User: An isoleucine on a target strand lies at the heart of this site, on a His-Me finger endonuclease family protein from Trichomonas vaginalis.

The target sequence is MEGEGHWQTLEHDNDYEIFSEYPYPIRRISNKRVVSEFDNGDGYICVYLNKHKLLKHRIIAEQWIENPNNLKEIDHINHDRTDNRISNLRWCSKSENNRNKSKYGDIVYEFVDEISDEAVEITDYGKHSFEFYYYVENEDAFYYYTGLNYRKLHINFTKTGAAYVCMIDTENKSVILFINKFKRLYGFM

The starting 65-residue minibinder is MLKVLNIYILNLDKKPNEEGIYEATVEVQLKDGDFISKRRAKVKVKVTEDLIEIDLSDILKEIEL

Folding the sequences together gives this model.
């Protein structure tokens, strides 16, 4: 290739550098090894930098696209998740990103800044202790406080139709909590 | 940092082993930095009256590619 590209230090992680021409390969500065890129089945291109799995489009946007409004999400304008040209990326709000997501291959979580003042914290269930989980009775909904906002938990169903949520206890153990049993034990039904 | 967001049970064996442990096939939804993905795995689960406990140790170790 005879392009005008050059390598520049990656702002996201200064152990790496990124090439300024599409497809913007990334390499480790110390040994010049190009980082492998992969698609984890969702259509997004991913890389590992210092053992952290990252979305390449976010790295590219952080590097070359101004974000004066401090928006948190990046959108592929043409809806092609593999097309990471700078001209095809834009910073957007969480709400805009959610409206633009494809229903195939997308995992969608809802975040809100506030939940009802009547929310009840779930601190114990069975032999497990929890922090930062809440149940809102009038919504019949569960939330996790992320430290910045609240993530709404997905309601899952077994093959027989029993509804459940997944919660992580204070010892980092994964627990499936059946909703009707929880509501009976806590006096919500 | 890898964080479990949700677990969807795809299949649960009908009978436990002699120690009361079931096998299940699950889909785990994970957050790793900016990334939300899903992975399928067979896991050991313990079913109690009120809940299901899921051991994700093997899945959490498989984040390297």
């Amino acid at each position: 290739m005879e392009g005008e590209g050059h390598w520049q230090t990656l702002e996201h992680d200064n152990d790496y550098e990124i090439f300024s021409e599409y497809p913007y390969p990334i390499r480790r500065i110390s040994n010049k090894r190009v980082v492998s890129e992969f698609d984890n089945g969702d259509g997004y291109i991913c890389v590992y930098l210092n053992k952290h799995k990252l979305l390449k489009h976010r790295i590219i946007a952080e590097q070359w696209i101004e974000n004066p409004n401090n928006l948190k999400e990046i959108d592929h304008i043409n809806h092609d998740r593999t097309d990471n040209r700078i001209s095809n990326l834009r910073w957007c709000s969480k709400s805009e990103n959610n409206r633009n997501k494809s229903k195939y291959g997308d995992i969608v979580y809802e975040f809100v800044d506030e939940i009802s003042d009547e929310a009840v914290e779930i601190t114990d269930y069975g032999k497990h202790s929890f922090e930062f989980y809440y149940y809102v009775e009038n919504e019949d909904a569960f939330y996790y406080y992320t430290g910045l906002n609240y993530r709404k938990l997905h309601i899952n169903f077994t093959k027989t139709g029993a509804a459940y949520v997944c919660m992580i206890d204070t010892e980092n153990k994964s627990v499936i909590l059946f909703i009707n049993k929880f509501k009976r034990l806590y006096g919500f039904m | 940092m890898l964080k479990v967001l949700n677990i969807y049970i795809l299949n649960l064996d009908k009978k436990p082993n002699e120690e009361g442990i079931y096998e299940a096939t699950v889909e785990v939804q994970l957050k790793d930095g900016d990334f939300i993905s899903k992975r399928r795995a067979k896991v050991k689960v313990k079913v109690t009256e009120d809940l299901i406990e899921i051991d994700l140790s093997d899945i959490l170790k498989e984040i390297e590619l």

How do they meet?

Advisor: That isoleucine, Ile176, pairs backbones with Ile52 in the binder's fourth strand, while the binder's first strand lies against target Tyr164, Cys166 and Ile168. All structures and binding effects here are computed, not measured.

User: What happens with binder Val26 to Leu, Phe35 to Tyr and Ile36 to Leu?

Advisor: Predicted affinity increases, making this mutant the incumbent, the design that subsequent mutations build on. Tyr35 leaves target Cys46, Lys53 and Leu55, Leu36 keeps Ile107 and Tyr109, and position 26 has no lasting contact. The binder shifts, bringing its Ile7 and Ile9 onto target Ile176, which may explain the gain.

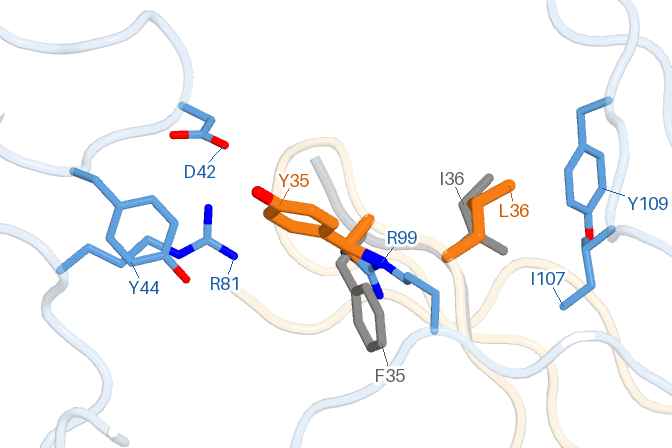
Phe35 to Tyr and Ile36 to Leu near target Arg99, Ile107 and Tyr109, with old side chains gray, new ones orange and target residues blue. Dashes in these pictures mark polar contacts in a single prediction; the text follows the consensus of the predictions, so the two can differ.

User: And Ile54 to Phe with Leu56 to Pro?

Advisor: The predicted effect is strongly negative, and no reliable binding arrangement emerges. Ile54 normally pairs with target Ser174 and rests on Ile176. A ring may crowd that spot, or proline may distort the neighboring backbone.

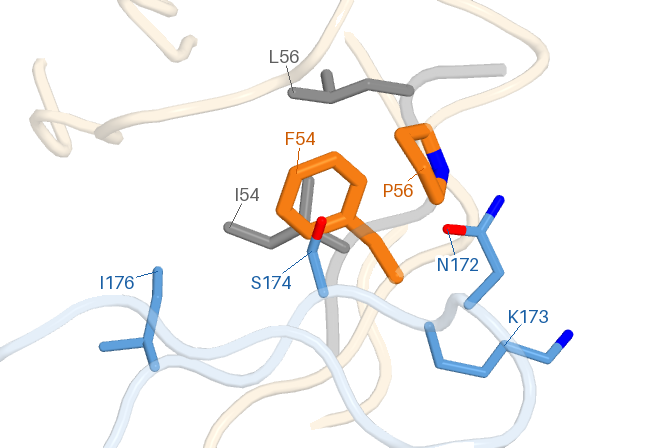
Ile54 to Phe and Leu56 to Pro near target Ser174 and Ile176.

User: What about Asp50 to Thr, Ile52 to Leu and Leu65 to Asn?

Advisor: Predicted affinity decreases sharply. The binder shifts, and its loop positions 49 and 50 lose their salt bridges to target Lys181, a plausible cause. Leu52 preserves the old contacts, and position 65 stays unengaged.

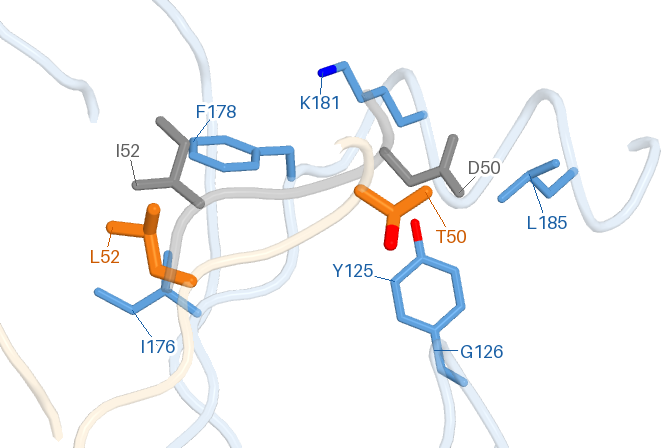
Asp50 to Thr and Ile52 to Leu near target Tyr125, Phe178 and Lys181.

User: Asp55 to Trp with Glu64 to Ser?

Advisor: There is a large decrease in predicted affinity. Trp55 still touches target Lys173 but cannot replace aspartate's salt bridge. Position 64 has no stable contact, so the lost charge pairing is the likelier reason.

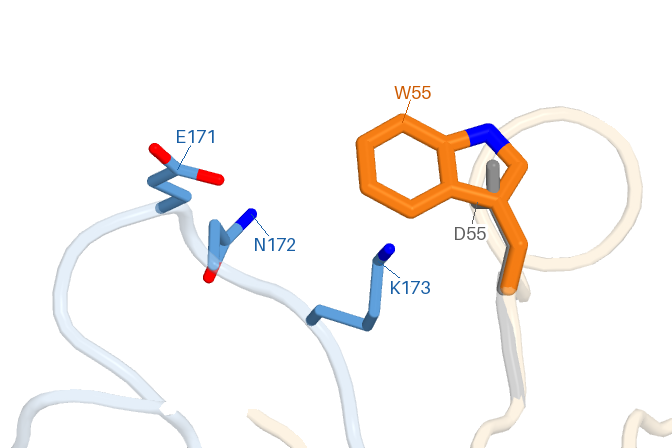
Asp55 to Trp near target Glu171, Asn172 and Lys173.

User: How do Leu51 to Tyr and Leu56 to Val fare?

Advisor: The predicted effect is positive, and both join the incumbent. Tyr51 keeps target Tyr125 and Val175 and also reaches His128. Where Leu56 only grazes target Ser174, Val56 nestles against Ile168 and Lys173 and bonds to Asn172's backbone, apparently extending the strand pairing. Either mutation could be responsible.

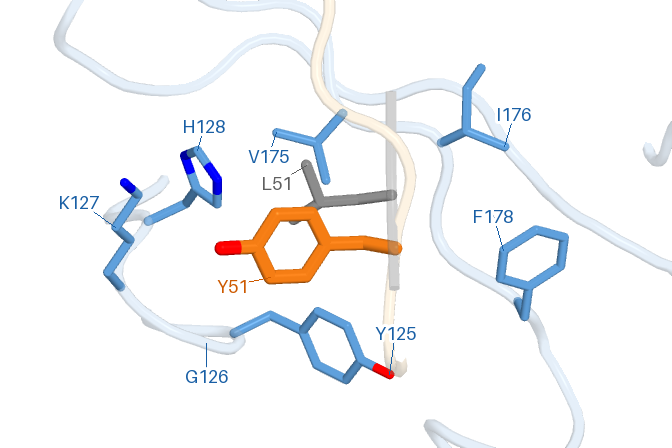
Leu51 to Tyr near target Tyr125, His128 and Val175.

User: Lys3 to Ala with Ile54 to Glu?

Advisor: Predicted affinity decreases greatly, leaving the binder's placement uncertain. Alanine cannot keep Lys3's salt bridge to target Asp42, and glutamate would put a charge against nonpolar Ile176, probably a costly mismatch.

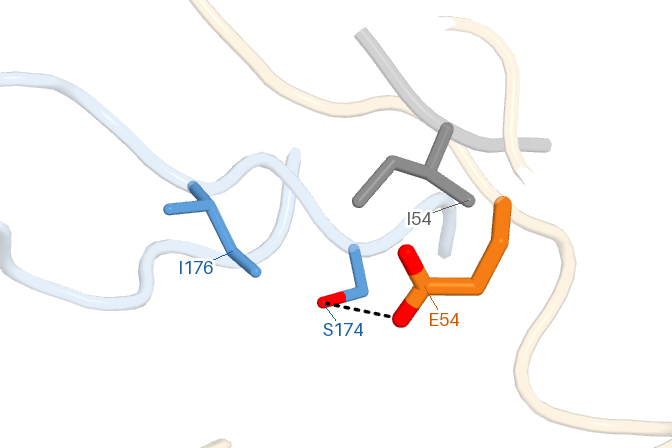
Ile54 to Glu near target Ser174 and Ile176.

User: What of Ile7 to Phe, Lys31 to Gln and Lys38 to Asn?

Advisor: The predicted effect is very negative, with no dependable complex. The lysines only brush the target, whereas Ile7 sits on target Cys166 and bonds through its backbone to Tyr164, so extra bulk there is suspect.

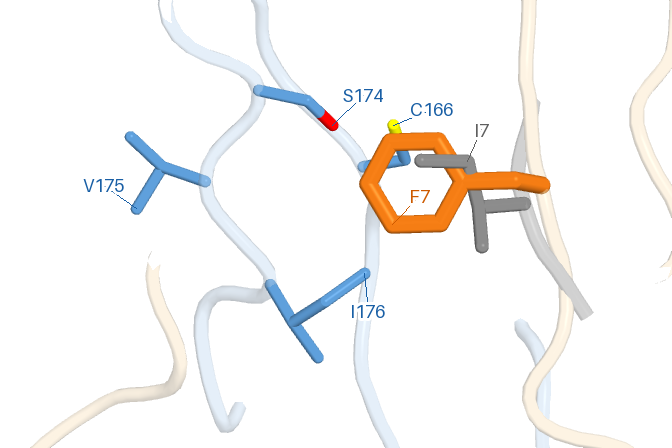
Ile7 to Phe near target Cys166 and Ile176, overlaid on the incumbent's pose.

User: Lys46 to Trp with Tyr51 to Lys?

Advisor: Predicted affinity decreases steeply, and the docking becomes unreliable. Replacing Lys46 removes a like charge near target Lys127, but Lys51 may introduce another while giving up the ring against Tyr125, His128 and Val175.

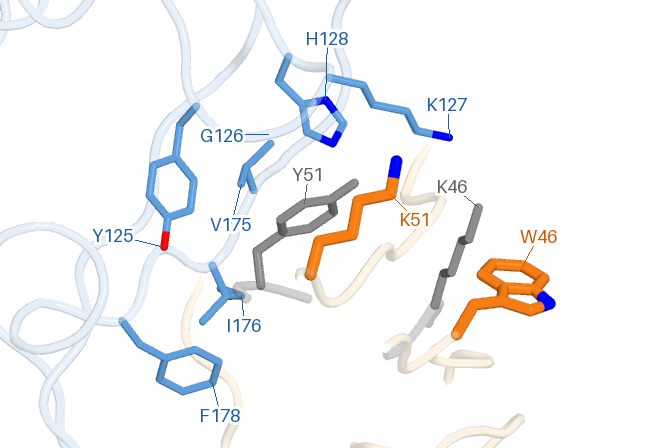
Lys46 to Trp and Tyr51 to Lys near target Tyr125, Lys127 and His128, overlaid on the incumbent's pose.

User: And Ile7 to Phe, Tyr8 to Ile and Ser37 to Trp?

Advisor: The predicted effect is heavily negative. Phe7 reaches target Cys166 and Ser174, but Ile8 only skims Asn156, and Trp37 finds no partner. Binder Val4, Leu36 and Ile52 all lose packing, suggesting that the ring disturbs the surrounding fit.

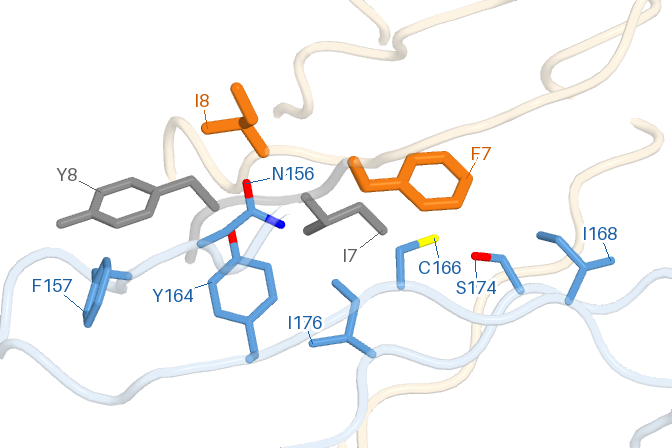
Ile7 to Phe and Tyr8 to Ile near target Asn156, Tyr164 and Cys166.

User: Asn17 to Asp with Lys38 to Arg?

Advisor: Predicted affinity is essentially unchanged, so the incumbent stays. Arg38, in the third strand, gains a salt bridge to target Asp106 and leans on Ile107, while position 17 remains unengaged. The contacts do not explain the absent benefit.

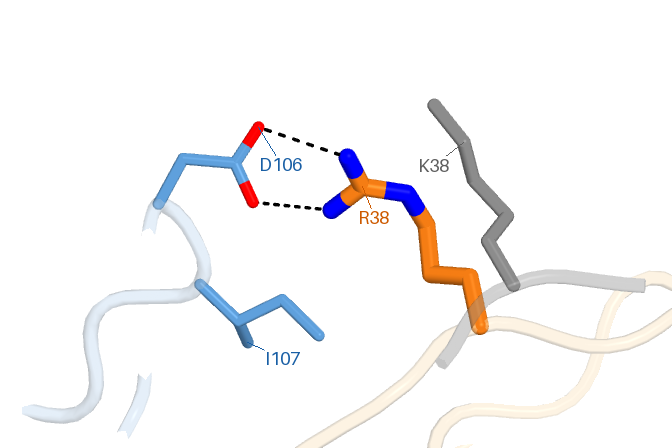
Lys38 to Arg near target Asp106 and Ile107.

User: How about Lys3 to Thr and Tyr8 to Val?

Advisor: The predicted effect is about neutral, and neither is kept. The salt bridge to target Asp42 disappears and contact with Asn156 fades. Both seem dispensable, pointing toward Glu54 and Phe7 in the earlier losses.

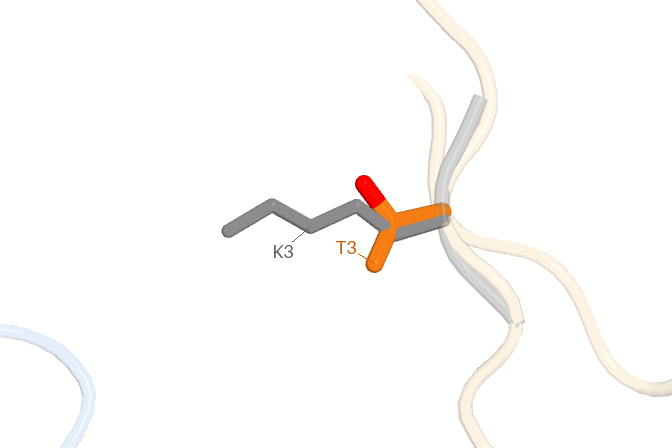
Lys3 to Thr, with no target residue close enough to draw.

User: Leu36 to Tyr, Ile52 to Met and Glu53 to Pro?

Advisor: Predicted affinity decreases drastically, without a trustworthy placement. Proline removes Glu53's hydrogen bond to target His128 and salt bridge to Lys173, and may kink the pairing strand. The other mutations could also upset packing on target Ile107 or Phe178.

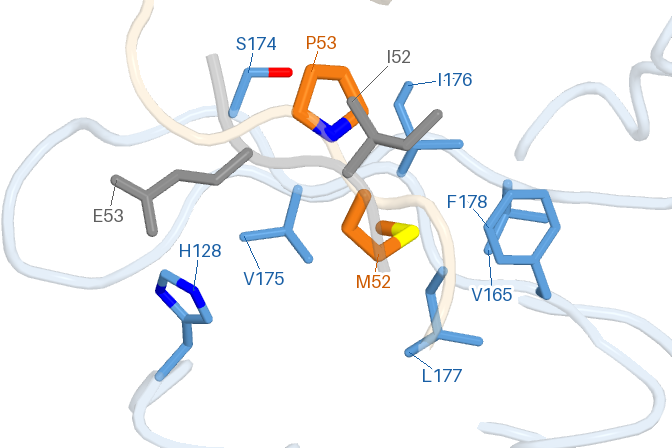
Ile52 to Met and Glu53 to Pro near target His128, Ile176 and Phe178, overlaid on the incumbent's pose.

User: And Lys38 to Arg, Glu49 to Gln and Ile52 to Val?

Advisor: The predicted effect is negative. Arg38 touches target Ile107, and Gln49 trades the Lys181 salt bridge for a backbone hydrogen bond. Val52 keeps its partners with less bulk, so lost charge or looser packing may be responsible.

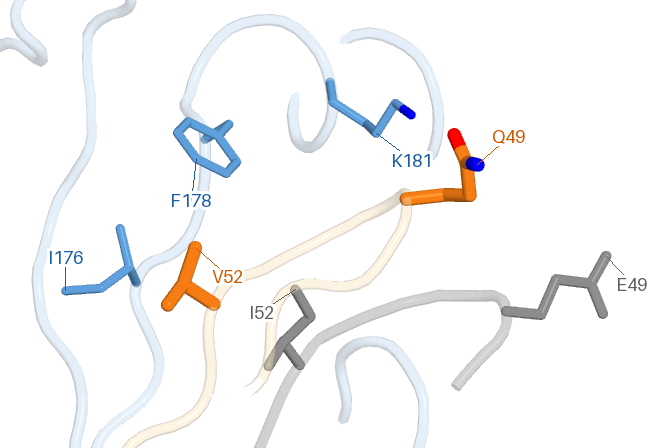
Glu49 to Gln and Ile52 to Val near target Ile176, Phe178 and Lys181.

User: Gln29 to Asp with Lys38 to Arg?

Advisor: Predicted affinity increases, and this mutant becomes the incumbent. Asp29, in the second strand, retains the hydrogen bond to target Tyr109, Arg38 settles on Ile107, and binder Tyr8 gains a hydrogen bond to target His154. Earlier Arg38 mutants bring no gain, so Asp29 or the combination probably matters.

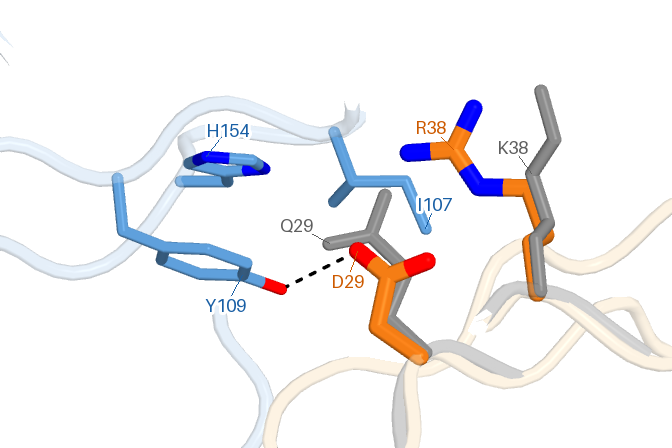
Gln29 to Asp and Lys38 to Arg near target Ile107, Tyr109 and His154.

User: What about Asn11 to Ser, Asp29 to Glu and Arg38 to Lys?

Advisor: Predicted affinity decreases. Ser11 loses a faint contact with target Lys159, and Lys38 still meets Ile107. The longer Glu29 bonds to target His154 as binder Tyr8 lets go, possibly a poor exchange.

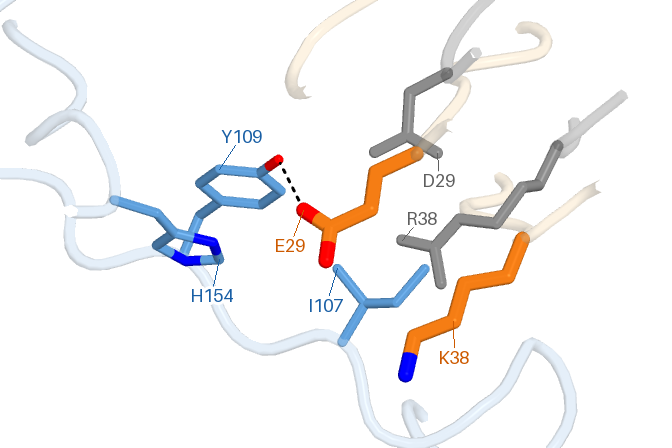
Asp29 to Glu and Arg38 to Lys near target Ile107, Tyr109 and His154.

User: Which design is best overall?

Advisor: The incumbent carrying Leu26, Asp29, Tyr35, Leu36, Arg38, Tyr51 and Val56, whose predicted affinity is far above the starting design's.

Its sequence is MLKVLNIYILNLDKKPNEEGIYEATLEVDLKDGDYLSRRRAKVKVKVTEDYIEIDVSDILKEIEL

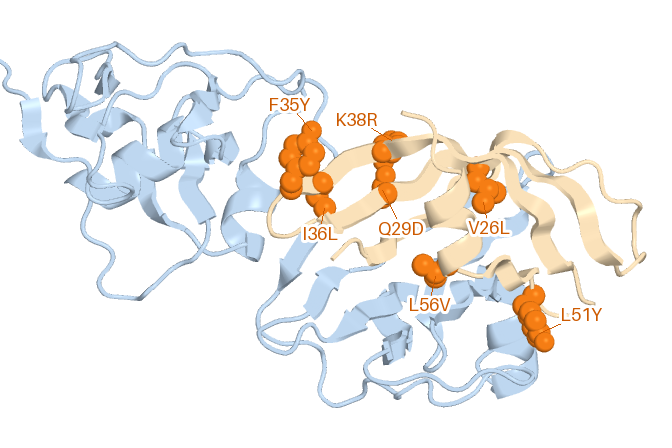
The final complex, with the target pale blue, the binder pale orange and changed side chains as orange spheres.

User: What does this target want from a binder?

Advisor: The predictions favor backbone pairing along target Asn172, Ser174 and Ile176, with branched nonpolar side chains at binder positions 52, 54 and 56, and isoleucine at 7 against target Cys166. They also favor an aromatic at 51 beside target His128, acids facing Lys173 and Lys181, and a short acid at 29 by target Tyr109, alongside binder Arg38. Because mutations come in groups, individual preferences remain inferences. The predicted losses argue against rings at 7 or 54, charge at 54, lysine at 51, proline in or beside the pairing strand, and removing the acids at 49, 50 or 55.